Designing a nanobody against a secreted Pseudomonadota protein

An arginine stands out on this target, a secreted protein from Pseudomonadota, placing a positive charge beside strands rich in aromatic and aliphatic side chains. All structures and binding outcomes described here were predicted by computation, and none was measured.

Target sequence: MRILPSLVLAAGLLSGSAAWADPVPADKMDYVGNWQGKDMQLSLSKEGKVEYKRGRPNDQVNLSIDLKGFKGNNFEAGVAFVRTTFVVSKPPHREDGKWKMTVDGVELTRAD

Starting nanobody: QLQLQESGPGLVKPSETLSLTCTVSGGSISTSFYYWSWIRQPPGKGLEWIGHISHTGDTNYNPSLKNRVTISVDTSKNQFSLKLSSVTAADTAVYYCARTDMLTRKITSRGQGTLVTVSS

Computed backbone of the complex, before any changes:
């Protein structure tokens, strides 16, 4: 199965003006930052670059993926033609002097 | 540590609906960039992909089966399920549930399989 052929990825980038990262909208800037939770790290830049780590420290999967937009509190991200929705049940908010959000059931704390 | 276990009736009558549940333990079904997949192996034949579902409910089905297949996910129970309607003897097979990496399409975990026989 060819889900990530290098040529297709390059061609998709050149041919699709909106196929890659979109900047984080102004009303979603609280999502920007480096987020840490149990067996999950999520880093979102204002330019829409997402670094996603999942799993235990010695068995992690690391993905560099692009923001594709928000729908309500949720956001989509992916690479080339592969994308998924990150389900945000609690959007960024202040709790005990820290920024918190809940993504795919994992409570994350933002590094300040 | 991630384990998948198939459950459901091993005997199904022709024309009825085959129904299986996969219970996921040792990890969460609510995980981005995985598919939760159903695969079967009829006696004396190779593996046949039935379909898959993401944790948000996005499905894809084998075109040869799509009119009879429904795959569902229940993230609160850490389960996903298969319903295959209007079964015939050709649907007799060992059924497997699996977790598939969305990017590579490789199976990263699978169940032991359960035999389902379609017979009067």
């Amino acid at each position: 199965m060819r889900i990530l052929p290098s040529l297709v990825l390059a061609a998709g980038l050149l041919s699709g003006s909106a196929a890659w990262a979109d900047p984080v909208p102004a009303d979603k800037m609280d999502y920007v930052g480096n987020w840490q939770g149990k067996d999950m790290q999520l880093s979102l830049s204002k330019e829409g670059k997402v670094e996603y780590k999942r799993g235990r420290p010695n068995d992690q999967v690391n993905l560099s993926i692009d923001l594709k937009g928000f729908k309500g509190n949720n956001f989509e991200a992916g690479v080339a033609f592969v994308r998924t929705t990150f389900v945000v049940s609690k959007p960024p908010h202040r709790e005990d002097g820290k920024w918190k959000m809940t993504v795919d059931g994992v409570e994350l704390t933002r590094a300040d | 540590q991630l384990q998948l276990q198939e459950s459901g009736p091993g005997l199904v009558k022709p024309s009825e609906t085959l129904s299986l549940t996969c219970t996921v333990s040792g990890g969460s079904i609510s995980t981005s960039f995985y598919y939760w997949s159903w695969i079967r192996q009829p006696p004396g034949k190779g593996l046949e992909w039935i379909g898959h579902i993401s944790h948000t409910g996005d499905t894809n089905y084998n075109p040869s089966l799509k009119n009879r297949v429904t795959i569902s996910v229940d993230t609160s129970k850490n389960q996903f399920s298969l319903k295959l309607s209007s079964v015939t003897a050709a649907d007799t097979a060992v059924y497997y549930c699996a977790r598939t990496d969305m990017l590579t399409r490789k199976i990263t975990s699978r169940g032991q399989g359960t035999l389902v026989t379609v017979s009067s």

Numbering runs sequentially along each chain and follows no antibody scheme. Target residues are labelled as such, and all others belong to the binder. The parent is the best design so far, from which each mutant was made.

All three binding loops (CDRs) touched the target at the start. In CDR1, F33 lay among target Y52, L63, I65, G78, V82, T84 and F86, while T31 rested on target R54. S32 met target T84 and F86 and hydrogen-bonded to target D104. In CDR2, H55 bonded to target D104 and the backbone of target T85. In CDR3, M102 and L103 covered the nonpolar surface around target V82.

1. The first change was Y34F in CDR1, and the mutant was predicted to bind far more tightly than the starting design. Tyrosine had made no steady contact, whereas phenylalanine packed against target V61. Removing the hydroxyl probably let the ring settle on this nonpolar side chain. The mutant became the parent.

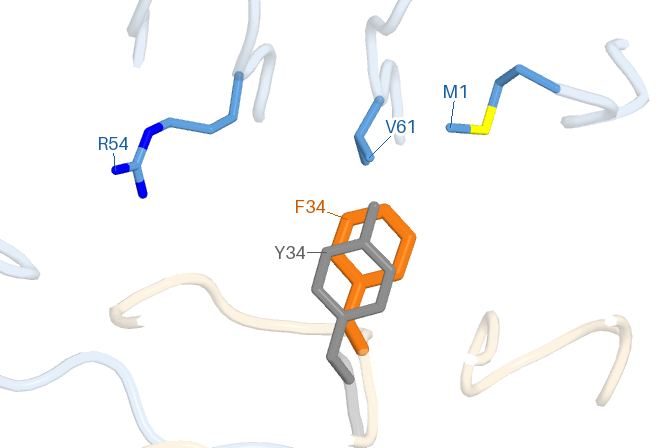
Y34F near target M1, R54 and V61, with the old side chain gray, the new one orange and target residues blue. In every panel, a dashed line is a polar contact in that particular model; the description keeps to bonds found in a majority of the models.

2. The R99K mutant, altered in CDR3, was predicted to bind worse and was dropped. Both arginine and lysine formed a salt bridge with target D59, so the contacts did not explain the loss. Arginine's broader charged group may have offered better geometry.

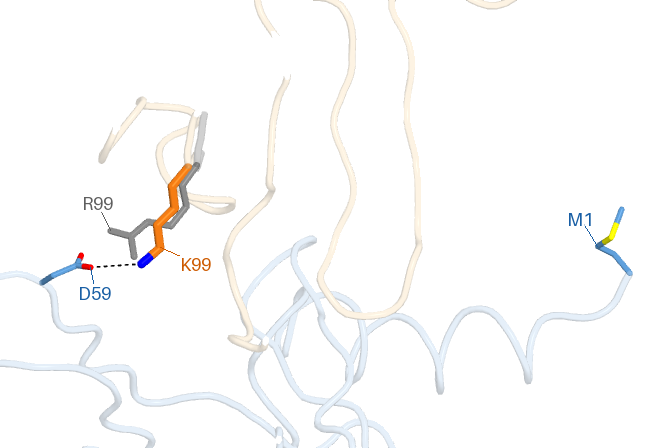
R99K with target M1 and D59.

3. S30N in CDR1 left predicted binding about the same. The backbone hydrogen bond to target R54 persisted, and asparagine also touched target D104 and bonded to its backbone. New polar contacts may only repay the cost of displacing water. The parent kept serine.

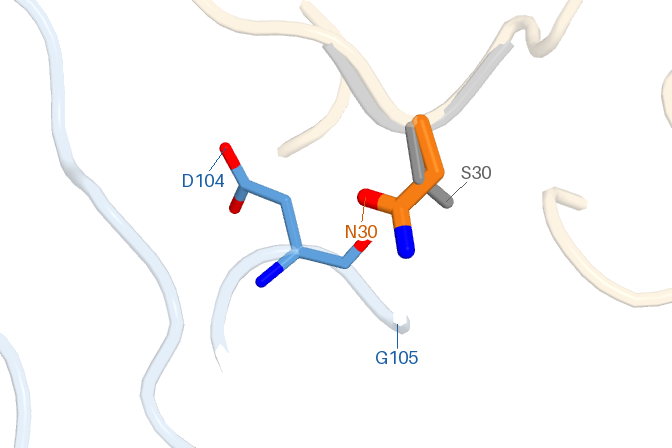
S30N beside target D104 and G105.

4. For L103V in CDR3, computed affinity was lower than the parent's. Leucine had packed against target L63 and V82, but valine merely grazed the latter. The shorter side chain apparently could not span this hydrophobic patch, and leucine stayed.

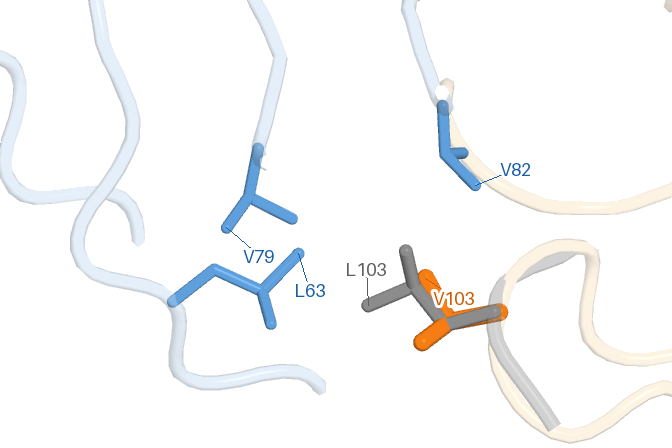
L103V with target L63, V79 and V82.

5. According to the model, K106Y in CDR3 likely diminished binding. Neither residue held a steady contact with the target, so the interface gave no clear reason for preferring lysine to an aromatic ring. The change was discarded.

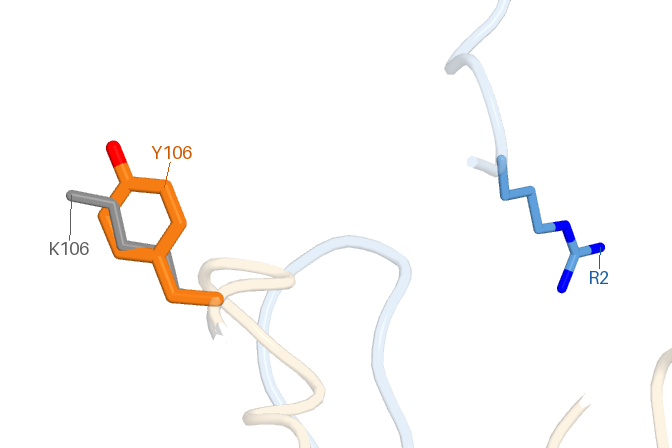
K106Y near target R2.

6. The next change was T108Q in CDR3, which gave a far looser predicted binder and was rejected. Neither threonine nor the longer glutamine consistently touched the target. An effect on the loop's shape was possible, but the contacts did not show one.

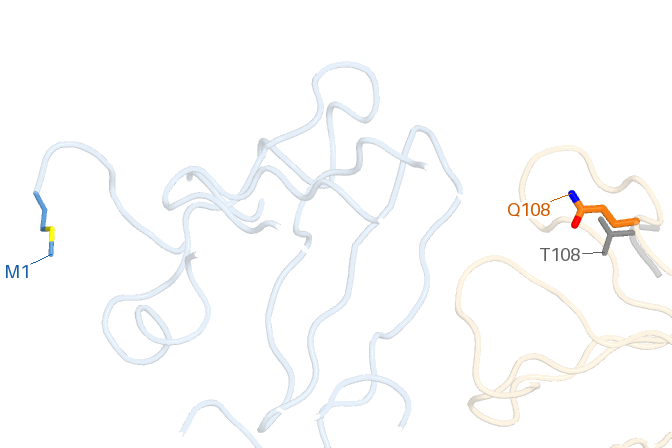
T108Q near target M1.

7. The T104Q mutant was expected to bind about as well as the parent. This CDR3 position had no stable target partner before or after. Neighboring L103 gained contact with target V79 without evident benefit, and the parent was retained.

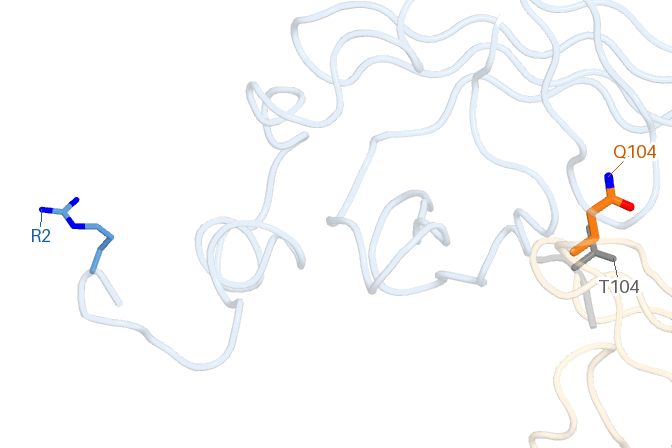
T104Q with target R2.

8. T108E produced much weaker predicted binding and was not kept. Threonine had lacked a steady contact, yet with glutamate the nanobody could not be placed reliably on the target. Since neutral glutamine had also fared badly, the loss of a compact, branched residue probably mattered beyond any effect of charge.

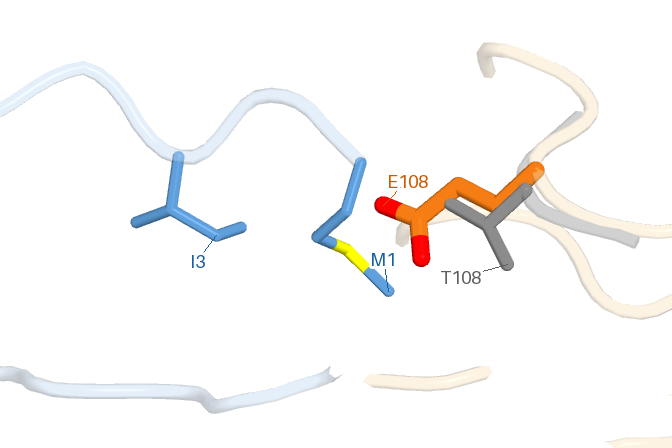
T108E laid onto the parent's pose, with target M1 and I3.

9. With M102L in CDR3, modelled affinity fell below the parent's. Methionine had reached target V82 and T84, while leucine kept only the former. The longer, more flexible chain seemed better suited to lying across the strand, so methionine remained.

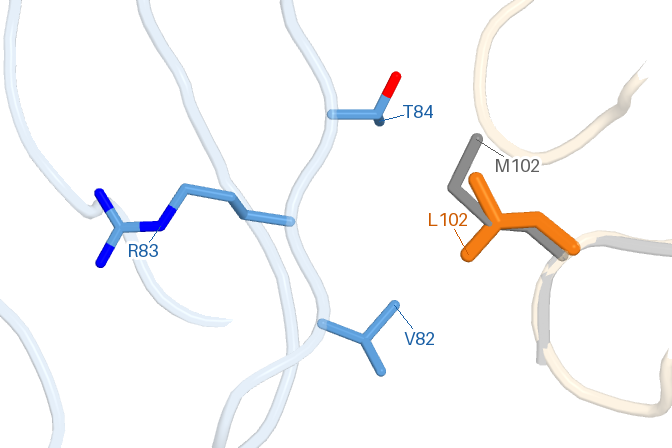
M102L beside target V82, R83 and T84.

10. The model indicated that S30M in CDR1 likely enhanced binding. Methionine preserved the backbone hydrogen bond to target R54 and added packing against target V87 and D104. Asparagine had reached that aspartate without benefit, which suggested that the nonpolar contact with valine made the difference. The new parent carried S30M and Y34F.

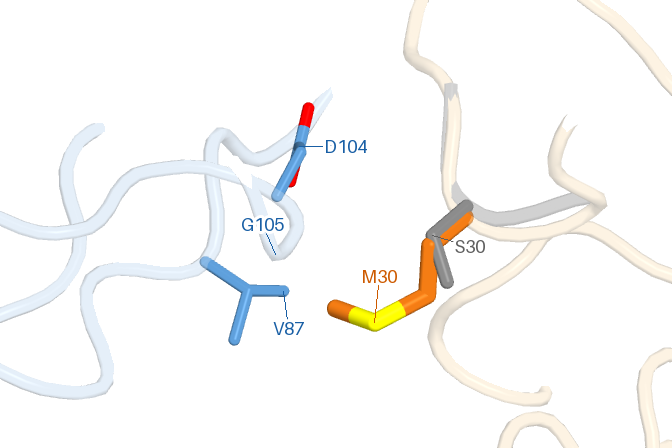
S30M with target V87, D104 and G105.

11. The CDR1 pair T31Q/F33Q came next, and the mutant was predicted to bind far more loosely. In the parent, T31 only brushed target Y52, R54 and D104, whereas F33 filled the hydrophobic center of the site. No reliable arrangement emerged for the mutant, which was dropped. Replacing that ring with a polar amide was the likelier cause, although neither change was tested alone.

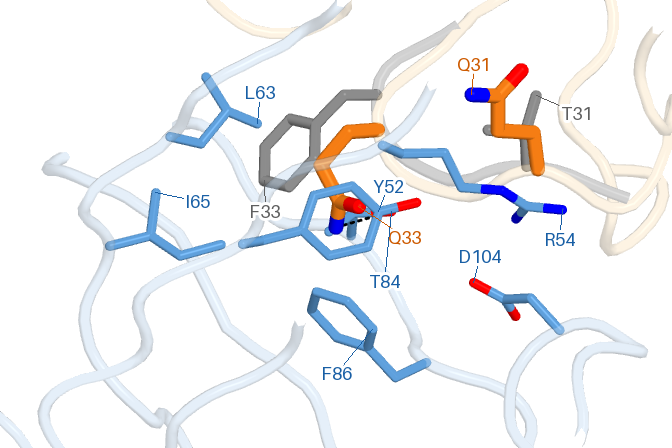
T31Q/F33Q among target Y52, R54, L63, I65, T84, F86 and D104.

12. The S32V/L103F mutant, spanning CDR1 and CDR3, bound far worse in the prediction and was set aside. V32 still met target T84 and F86 and added target Y52, but lost serine's hydrogen bonds to target D104 and the target T85 backbone. F103 kept leucine's partners and added target V79, while F33 exchanged target Y52 for target R83. The bulkier residues may have displaced the central ring, but their effects could not be separated.

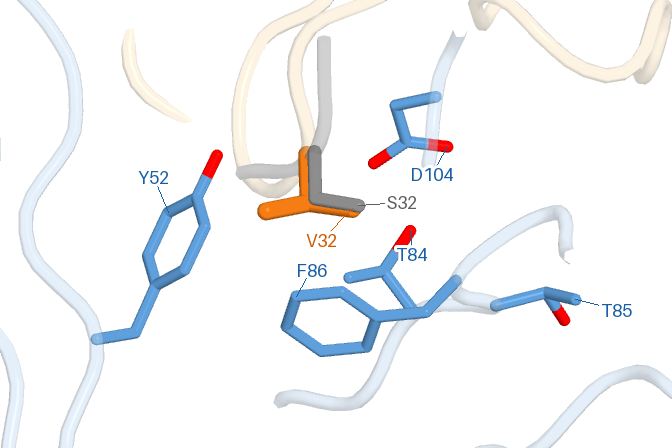
S32V with target Y52, T84, T85, F86 and D104.

13. M30T in CDR1 led to much weaker computed binding. Threonine hydrogen-bonded to target R54 and the target D104 backbone but lost target V87. Elsewhere, S28 and T31 gained contacts with target R54, S32 shifted from target T84 to target Y52, and both S32 and H55 lost their bonds to the target T85 backbone. Without methionine's reach, the loops apparently sat less favorably. The parent stood.

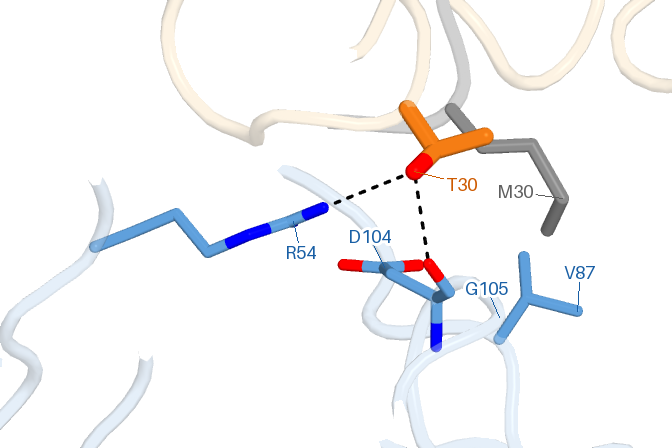
M30T near target R54, V87, D104 and G105.

14. For S32A/F34D in CDR1, predicted affinity was higher than the parent's. A32 gave up serine's contacts with target T84, T85 and D104, kept target F86, and gained target Y52 and a backbone hydrogen bond to target R54. D34 traded packing on target V61 for a salt bridge with that arginine. Target R54 also gained packing from T31, lost its bond to the M30 backbone and lay near the like-charged R99. A small residue and a complementary charge plausibly fitted the loop around the arginine, though neither could be credited alone. Both changes were carried forward.

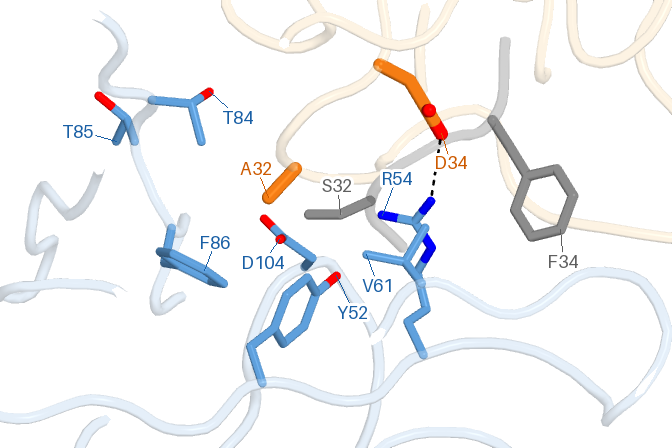
S32A/F34D among target Y52, R54, V61, T84, T85, F86 and D104.

15. By the model's account, S54D in CDR2 likely had little effect on binding. Neither serine nor aspartate engaged the target steadily, so the added charge presumably found no partner. The change was not adopted.

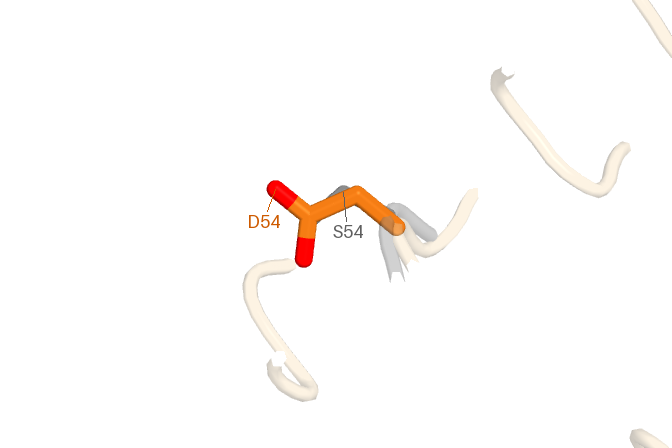
S54D, with no target residue close enough to draw.

16. M30T was evaluated again on the updated parent and gave a far looser predicted binder. Methionine had rested on target V87 and D104, whereas the threonine mutant could not be positioned with confidence. This supported the case for a long nonpolar side chain here, and methionine was kept.

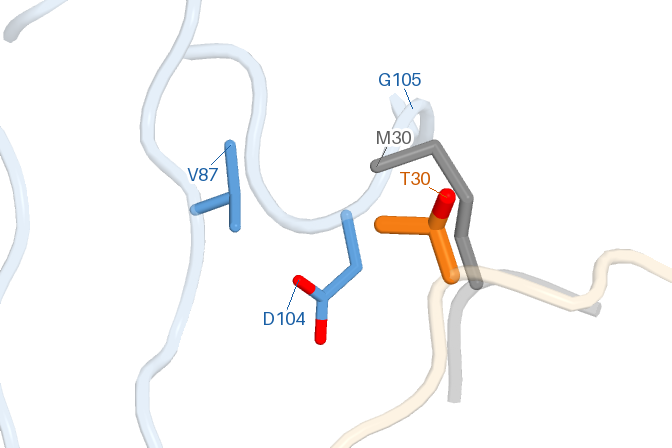
M30T with target V87, D104 and G105.

17. The G26H mutant was predicted to bind about as well as the parent. Neither residue made lasting target contact from this early CDR1 position, which apparently had room for a larger side chain. Glycine stayed.

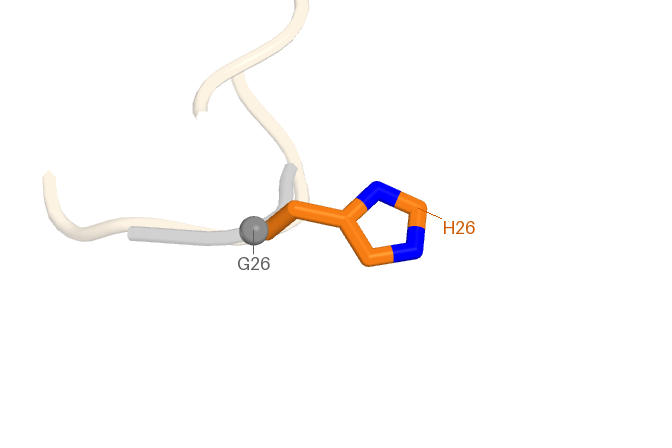
G26H, with no target residue near enough to show.

The best design overall was mutant 14, which differed from the start by S30M/S32A/Y34D. It was predicted to bind far better than the starting nanobody, and its interface was modelled with confidence.

Final sequence: QLQLQESGPGLVKPSETLSLTCTVSGGSIMTAFDYWSWIRQPPGKGLEWIGHISHTGDTNYNPSLKNRVTISVDTSKNQFSLKLSSVTAADTAVYYCARTDMLTRKITSRGQGTLVTVSS

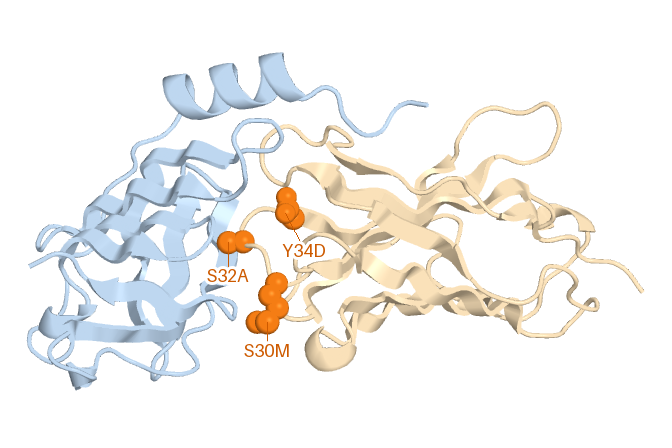
The final complex, with the target pale blue, the binder pale orange and side chains that differ from the start as orange spheres.

The predictions favored a binder that covered the target's hydrophobic strands, with an aromatic F33 at the center and M102 and L103 alongside. They also favored a long nonpolar residue at position 30, reaching target V87. At position 34, phenylalanine against target V61 did well, and aspartate paired with target R54 did better when accompanied by a small alanine at 32. Arginine was preferred to lysine at 99, opposite target D59. H55 bonded to target T85 and D104, T56 rested on target T85, and framework Q1 bonded to target N58, although these binder positions were never varied.

The predictions disfavored shorter side chains at 102 and 103, threonine at 30, the polar pair T31Q/F33Q and the bulkier pair S32V/L103F. They also favored keeping K106 and especially T108, so a residue without a steady target contact was not necessarily free to change.